Mutating a minibinder against a manganese transport regulator

The target is a manganese transport regulator from the Terrabacteria group of bacteria, and the sequence used here may be one domain of it. The binding site consists mainly of strands and their neighbouring loops. Every structure and every effect on binding described here is predicted by computation, and none is measured.

Target sequence: MPAEFFTFREYMKKDEDLLTASMEDYLEMIYRLSKDTGFTRINDLAAALNVQPPSATKMVQKLAEAGYVNYERYGIILLSKNGEKRGRTLLERHRVVEDFLNLLGISEEILEETEKIEHTIGARTLNCLADFVNFFKDRPDLVRQFEAYRKRKREA

Starting binder, 65 residues: DDLDRLIDEFRRAVRRSRREHGLTREALQEVLEEYLDEHDGDGFDEDDVMDGVFRVVDEFVAEEQ

Predicted complex (target, then binder):
């Protein structure tokens, strides 16, 4: 059958191997904690995410089933090669979104706002956003002009 | 004591691995896995030993920077 029209359900089936937002948050944090060594431990992960160790264990087991980590004895979490690649991408995505929000002048609740956005952005959109952010990083005069424009709009 | 001895064993293993392979994530994972296999089923205090292991890892990572 031709697939000229995809329903939302059909589109989501095409991407069924995507991580849930919660799984992405866990993998990103595992990457942060293990970036230099390739491993971390469940207690450090649970503390960093402000969750209870049993909840962290359950999610880590899901990530292990998906091939992103190996859950070892003594609460040790080993980052797999696939986990390292995905975790790096997730951290880079987080930083791009956060930097974008910073450029918009959003500093209060920036972590919460970043989290709302980052899990829904596709790869092409993210790449364009990264280019936008990097362009402004080299141009602090443009950042100041944007802030001045916004201030005039709000006061008018 | 026995805790210091266990942690010194890990430190020496990391030092050997760094000499042979450099301080890479893969090499550190292998050192850790071998260490866990060697001590699997031992009656050590897991929290105290793992705290020491991670402290050693932090020391080596800091030396590379």
């Amino acid at each position: 059958m031709p697939a000229e029209f995809f329903t939302f359900r059909e589109y989501m089936k095409k991407d069924e191997d995507l991580l849930t937002a919660s799984m992405e948050d866990y993998l990103e944090m595992i990457y942060r904690l293990s970036k230099d060594t390739g491993f971390t431990r469940i207690n450090d992960l649970a503390a960093a995410l402000n969750v209870q160790p049993p909840s962290a264990t359950k999610m880590v087991q899901k990530l292990a089933e998906a091939g992103y980590v190996n859950y070892e004895r003594y609460g040790i979490i080993l980052l797999s090669k696939n986990g390292e690649k995905r975790g790096r991408t997730l951290l880079e995505r987080h930083r791009v979104v956060e930097d974008f929000l910073n450029l918009l002048g959003i500093s209060e609740e920036i972590l919460e706002e970043t989290e709302k956005i980052e899990h829904t952005i596709g790869a092409r959109t993210l790449n364009c956003l990264a280019d936008f952010v990097n362009f402004f990083k080299d141009r602090p005069d443009l950042v100041r002009q944007f802030e001045a424009y916004r201030k005039r709009k709000r006061e008018a | 004591d026995d805790l210091d001895r266990l942690i010194d064993e890990f430190r020496r293993a990391v030092r050997r691995s760094r000499r042979e392979h450099g301080l890479t994530r893969e090499a550190l994972q292998e050192v850790l896995e071998e260490y866990l296999d060697e001590h699997d089923g031992d009656g050590f205090d897991e929290d105290d030993v793992m705290d020491g292991v991670f402290r050693v890892v932090d020391e080596f990572v800091a030396e590379e920077q």

The target's strands present Phe39, Thr40, Arg41, Glu72, Arg73, Ile76, Leu78 and Leu79, while its loops contribute Lys35 through Gly38 and Tyr74. The binder meets this surface with its second and third helices and the loop between them. Each variant is made from the running best, initially the starting binder, and compared with it.

1. Problem: What happens when the binder's aspartate 37, in the second helix, is mutated to asparagine? Solution: The modelled interaction gets weaker. Asp37 forms a salt bridge with the target's Arg73, whereas Asn37 makes only a hydrogen bond to it. The two side chains are nearly the same size, so the loss of negative charge is the likely cause. The mutation is dropped.

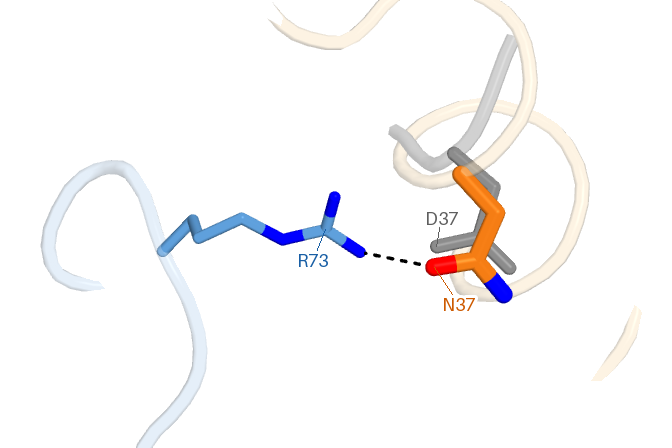
Aspartate 37 to asparagine beside the target's Arg73, with the old side chain gray, the new one orange and target residues blue. Here and below, any dashes link polar atoms that lie close in one sampled model; some don't hold up in repeat predictions, and the text doesn't count them.

2. Problem: How does the binder respond to mutating glutamate 26 to isoleucine, earlier in the same helix? Solution: The mutation is predicted to destabilize the complex. Glu26 pairs with the target's Lys81 in a salt bridge, but Ile26 finds no lasting partner on the target. A hydrocarbon side chain apparently offers nothing to replace that attraction, and Glu26 stays.

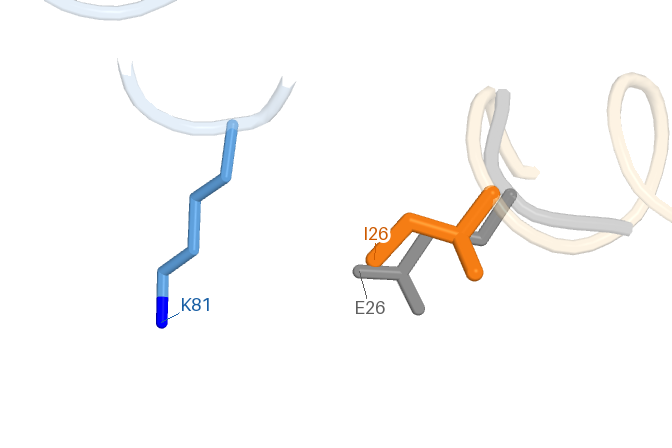
Glutamate 26 to isoleucine, shown with the target's Lys81.

3. Problem: What follows from mutating glutamate 26 to alanine together with glutamine 29 to lysine, both in the second helix? Solution: The modelled interaction gets much weaker. Ala26 gives up the salt bridge to the target's Lys81. Gln29 rests against the target's Gly38 and hydrogen-bonds to the backbone of Gly38 and Leu79; Lys29 keeps the bond to Leu79 and lies against Leu78, but leaves Gly38. The binder's Arg25 also slips off Gly38, while its His39 gains a backbone hydrogen bond with the target's Tyr74. Unlike lysine's amine, glutamine's amide can both donate and accept hydrogen bonds, which may suit exposed backbone. Either mutation could contribute, and neither is kept.

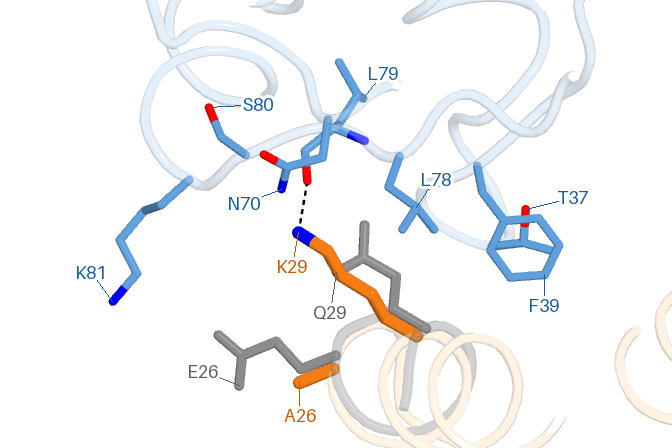
Glutamine 29 to lysine and glutamate 26 to alanine, with target residues including Leu78, Leu79 and Lys81.

4. Problem: In the binder's third helix, what is the effect of phenylalanine 54 to threonine? Solution: This is predicted to destabilize the complex greatly. The ring of Phe54 spreads over the target's Phe39, Thr40, Arg41 and Ile76. With threonine, the binder can no longer be placed reliably, so its new contacts are unknown. A short, partly polar side chain probably cannot cover the same surface. Phe54 is retained.

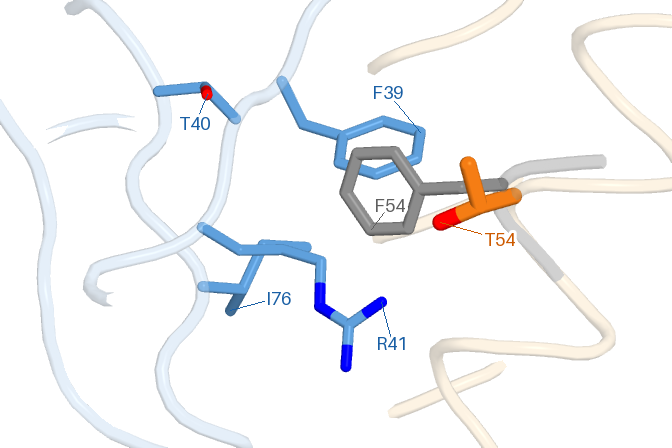
Phenylalanine 54 to threonine among the target's Phe39, Thr40, Arg41 and Ile76.

5. Problem: What does arginine 25 to leucine do in the second helix? Solution: The modelled interaction stays about as strong. Arg25 hydrogen-bonds to the backbone of the target's Lys35, lies against Lys35, Thr37, Gly38 and Glu84, and forms a salt bridge with Glu84. It also sits near the target's similarly charged Arg88. Leu25 simply rests on Asp36, Thr37 and Gly38. Arginine's polar contacts seem to bring little net benefit, perhaps because they compete with water and come with some repulsion. The running best is unchanged.

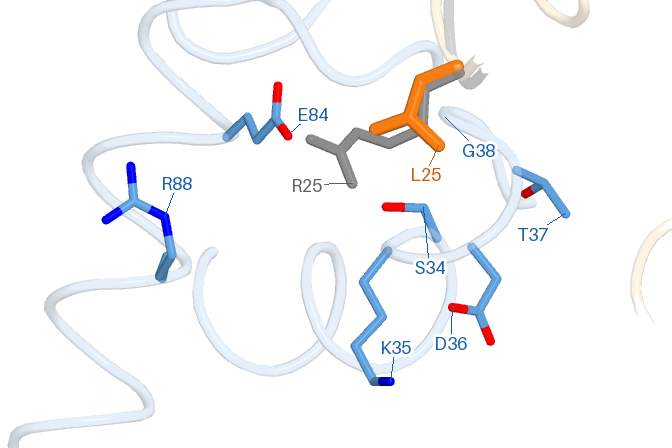
Arginine 25 to leucine, with the target's Lys35 through Gly38, Glu84 and Arg88.

6. Problem: And if the mutation is arginine 25 to lysine? Solution: Predicted stability is essentially unchanged. Lys25 preserves the hydrogen bond to the target's Lys35 backbone and the salt bridge to Glu84, and it lies along Asp36, Thr37 and Gly38. The binder's His39 also picks up a backbone hydrogen bond with the target's Tyr74. Since lysine and leucine fare alike, charge at this position appears to matter little. The variant is not adopted.

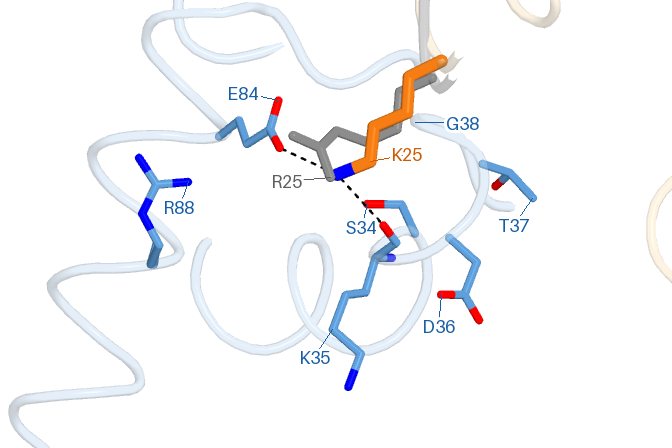
Arginine 25 to lysine, shown against the target's Lys35 through Gly38, Glu84 and Arg88.

7. Problem: How does leucine 32 to phenylalanine, in the second helix, affect the complex? Solution: The modelled interaction becomes far weaker. Leu32 sits against the target's Phe39, and the variant yields no dependable binding arrangement. Both side chains are hydrophobic, so shape is the likely issue: a larger, rigid ring may not fit where leucine does. Leu32 stays.

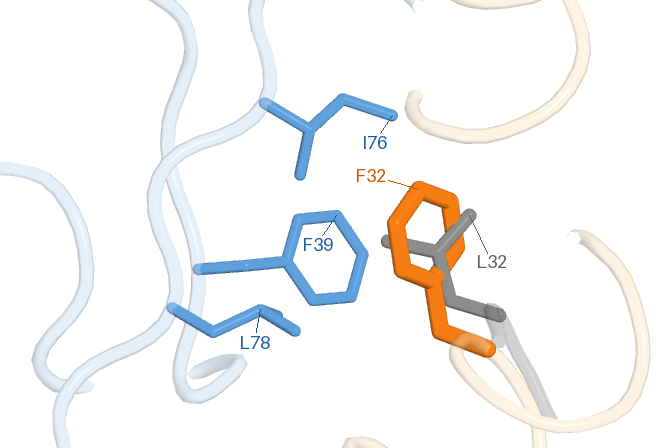
Leucine 32 to phenylalanine near the target's Phe39, Ile76 and Leu78.

8. Problem: What comes of pairing glutamate 46 to serine with valine 57 to isoleucine, both in the third helix? Solution: The pair is predicted to destabilize the complex sharply. Ser46 still touches the target's Tyr74, and Ile57 meets Thr37 and Phe39 just as valine does. Elsewhere, the binder's Leu28 gains contact with the target's Phe39, its Leu32 reaches Ile76, and its Gln29 shifts its packing from Gly38 to Leu78. These contacts do not explain so large a loss, and the two mutations cannot be separated. Both are discarded.

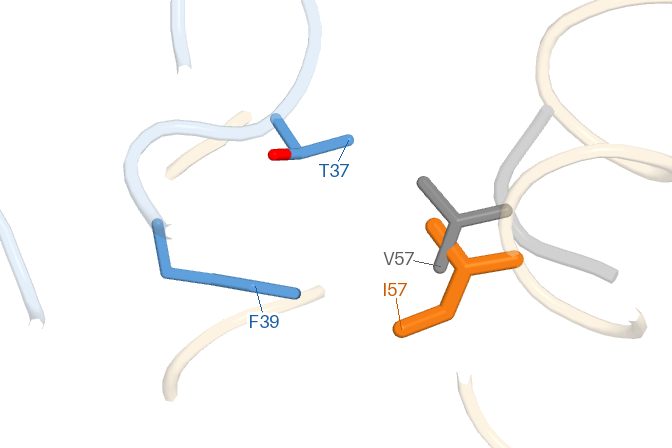
Valine 57 to isoleucine beside the target's Thr37 and Phe39.

9. Problem: What results from glutamate 46 to aspartate along with glutamine 65 to asparagine, at the binder's C-terminus? Solution: The modelled interaction gets weaker. Each side chain keeps its functional group but becomes a carbon shorter. Asp46 remains against the target's Tyr74, while Asn65 loses the glancing contact that Gln65 has with the target's Asp36. Such small differences leave the cause unclear, and neither mutation goes forward.

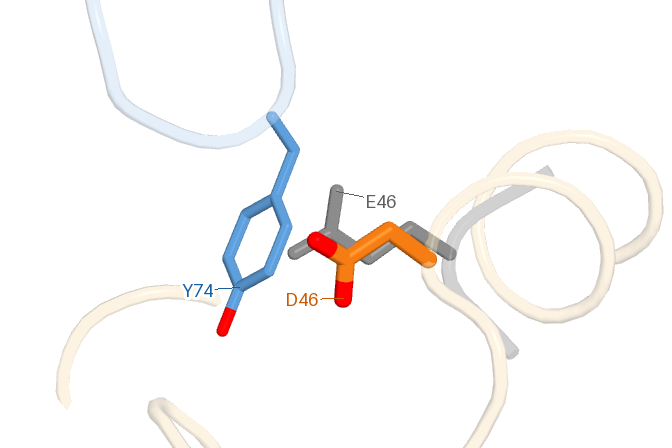
Glutamate 46 to aspartate next to the target's Tyr74.

10. Problem: How does a variant with leucine 32 to glutamine and glutamate 46 to methionine fare? Solution: A large destabilization of the complex is predicted. In the running best, Leu32 meets the target's Phe39 and Glu46 meets its Tyr74; the variant's position on the target is too uncertain to assign contacts. A polar amide plausibly suits Phe39 poorly, and with the phenylalanine result this suggests that position 32 needs both leucine's shape and its hydrophobicity. Met46 may share responsibility, however. The pair is dropped.

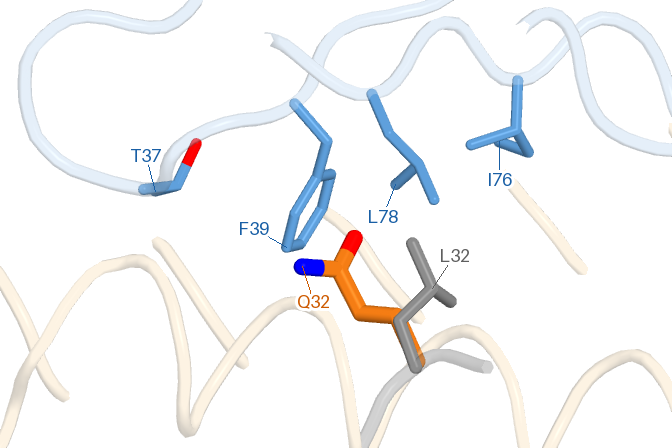
Leucine 32 to glutamine, laid onto the earlier design's pose, with the target's Thr37, Phe39, Ile76 and Leu78.

11. Problem: Toward the binder's C-terminus, what do valine 61 to asparagine and glutamine 65 to tyrosine do? Solution: Together they make the modelled interaction much weaker. Val61, in the third helix, rests on the target's Asp36, which Gln65 only brushes. No trustworthy arrangement emerges for the variant. Asparagine removes a nonpolar contact and tyrosine adds bulk, but which matters is unresolved. The running best stands.

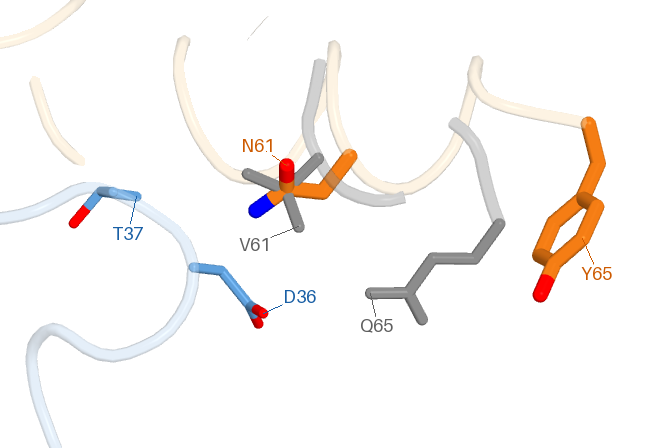
Valine 61 to asparagine and glutamine 65 to tyrosine, laid onto the earlier design's pose, near the target's Asp36 and Thr37.

12. Problem: Returning to the second helix, what is the effect of aspartate 37 to glutamine? Solution: It is predicted to destabilize the complex. The salt bridge to the target's Arg73 disappears, and Gln37 only grazes that residue. Both neutral amides, asparagine and glutamine, fall short of aspartate, which supports the inference that the charge is what counts. Asp37 remains.

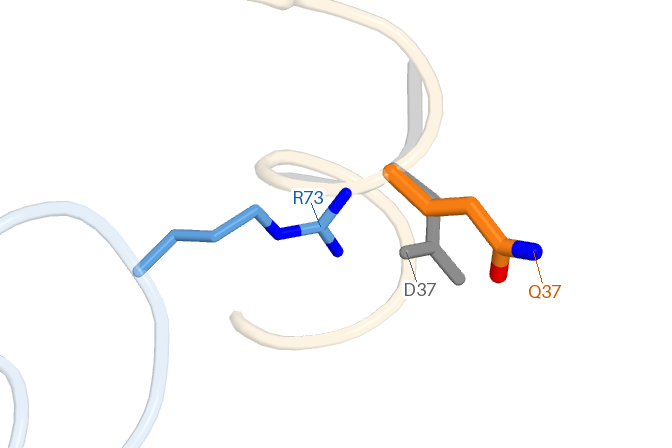
Aspartate 37 to glutamine, shown with the target's Arg73.

13. Problem: One turn earlier in that helix, what happens with glutamate 33 to leucine? Solution: The modelled interaction gets stronger. Glu33 lies against the target's Leu78 but brings its negative charge close to the target's Glu72. Leu33 nestles against both residues without that charge. It probably relieves repulsion while giving Leu78 a better-matched, nonpolar neighbour. This variant becomes the running best.

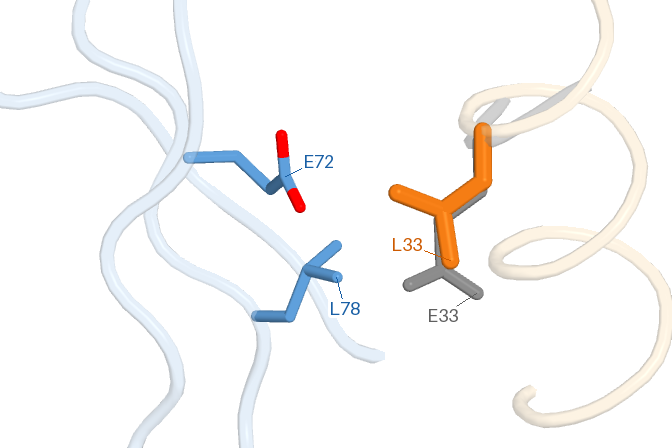
Glutamate 33 to leucine with the target's Glu72 and Leu78.

14. Problem: With Leu33 in place, how does arginine 25 to tyrosine fare? Solution: The mutation is predicted to destabilize the complex. Tyr25 keeps the hydrogen bond to the target's Lys35 backbone and contacts Lys35 through Gly38 as well as Glu84, but forms no salt bridge. That loss is an unconvincing explanation, since leucine also lacks the bridge and shows no predicted penalty. The bulky ring may fit awkwardly, though the contacts do not show this. Tyrosine is not kept.

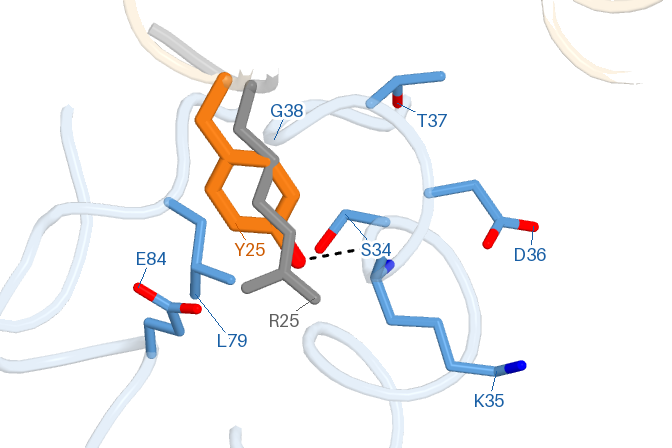
Arginine 25 to tyrosine, with target residues including Lys35 through Gly38 and Glu84.

15. Problem: What follows from leucine 36 to aspartate, in the second helix, combined with glutamate 46 to histidine? Solution: The modelled interaction weakens greatly. Leu36 and Glu46 both lie against the target's Tyr74, and without them the prediction settles on no reliable placement. Putting a carboxylate where leucine covers an aromatic ring is plausibly costly, but His46 could also be involved. Neither mutation is carried forward.

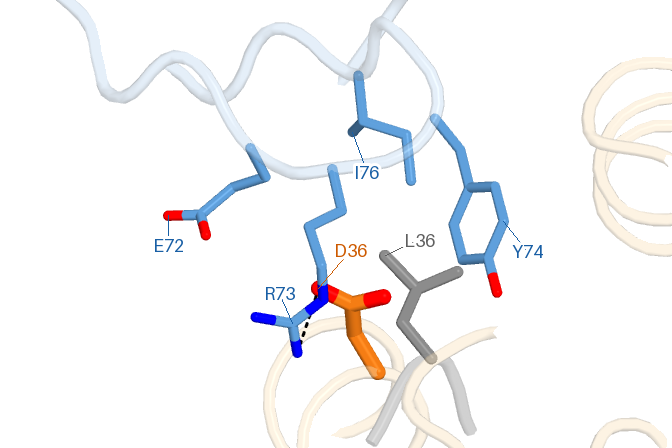
Leucine 36 to aspartate near the target's Glu72, Arg73, Tyr74 and Ile76.

16. Problem: What do arginine 25 to proline and glycine 41 to leucine, the latter in the loop between the second and third helices, do together? Solution: They are predicted to stabilize the complex. Pro25 gives up arginine's hydrogen bond and salt bridge and only skims the target's Lys35 through Gly38. Where Gly41 hardly reaches the target's Tyr74, Leu41 sits against it. The gain comes even though the binder's Asp40 loses its salt bridge to the target's Arg73 and its hydrogen bond to Tyr74, and its Phe54 leaves Ile76. Leucine may cover the tyrosine ring better, and proline, often tolerated near the start of a helix, may stiffen the backbone. Neither is tested alone, so the credit belongs to the pair, and both enter the running best.

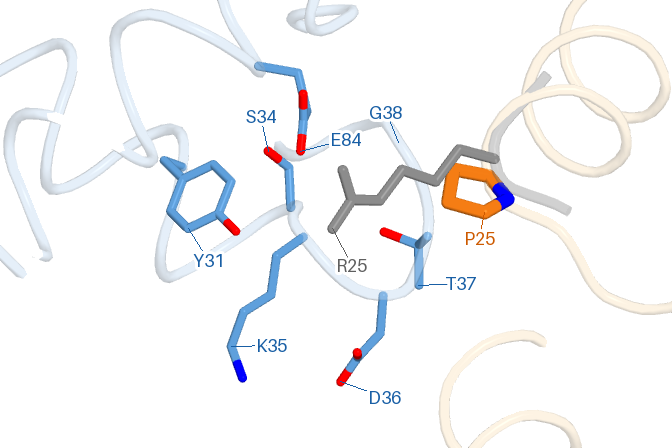
Arginine 25 to proline, with target residues including Lys35 through Gly38 and Glu84.

17. Problem: From this running best, what is the effect of leucine 41 to phenylalanine with glutamate 46 to isoleucine? Solution: The modelled interaction is about as strong as before. Phe41 and Ile46 both contact the target's Tyr74, as their predecessors do, and the binder's Leu36 now also touches the target's Ile76. Extra hydrophobic surface here seems to add little, although opposing effects could cancel. The running best keeps Leu41 and Glu46.

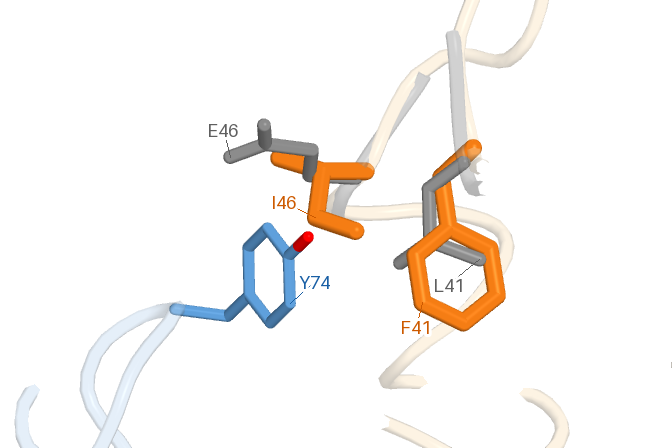
Leucine 41 to phenylalanine and glutamate 46 to isoleucine around the target's Tyr74.

The best design overall is variant 16, which carries arginine 25 to proline, glutamate 33 to leucine and glycine 41 to leucine. Its interface is predicted with confidence, and its modelled interaction is stronger than that of the starting binder.

Final binder sequence: DDLDRLIDEFRRAVRRSRREHGLTPEALQEVLLEYLDEHDLDGFDEDDVMDGVFRVVDEFVAEEQ

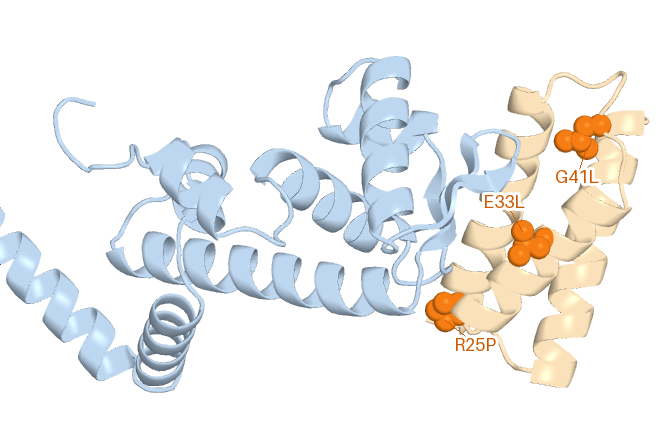
The whole final complex, with the target pale blue, the binder pale orange and the side chains that differ from the start as orange spheres.

For this target, the predictions favor a closely fitted hydrophobic centre. The binder's Phe54 supplies a broad ring over the target's Phe39, Thr40 and Arg41, and its Leu32 fits against Phe39 and Ile76. Position 33 does better with leucine than with an acid beside the target's Glu72 and Leu78. The binder's Leu36, Leu41 and Met50 give the target's Tyr74 nonpolar cover, with Glu46 alongside, although the evidence at positions 36, 41 and 46 comes only from paired mutations. The same caution applies to keeping Gln29 for hydrogen bonds to the target's backbone, and Val57 and Val61 as compact contacts.

Around that centre, the predictions favor acids facing the target's basic residues. Asp37 pairs with the target's Arg73, and Glu26 is worth keeping, although its salt bridge to Lys81 is seen in the starting complex and not the final one. Asp51 pairs with the target's Arg41 but is untested. Position 25 needs no charge and accepts proline in combination with Leu41. The predictions argue against a small polar residue at position 54, an aromatic ring at 25 or 32, a neutral amide at 37, a negative charge near the target's Glu72, and probably polar replacements for Leu32 and Leu36.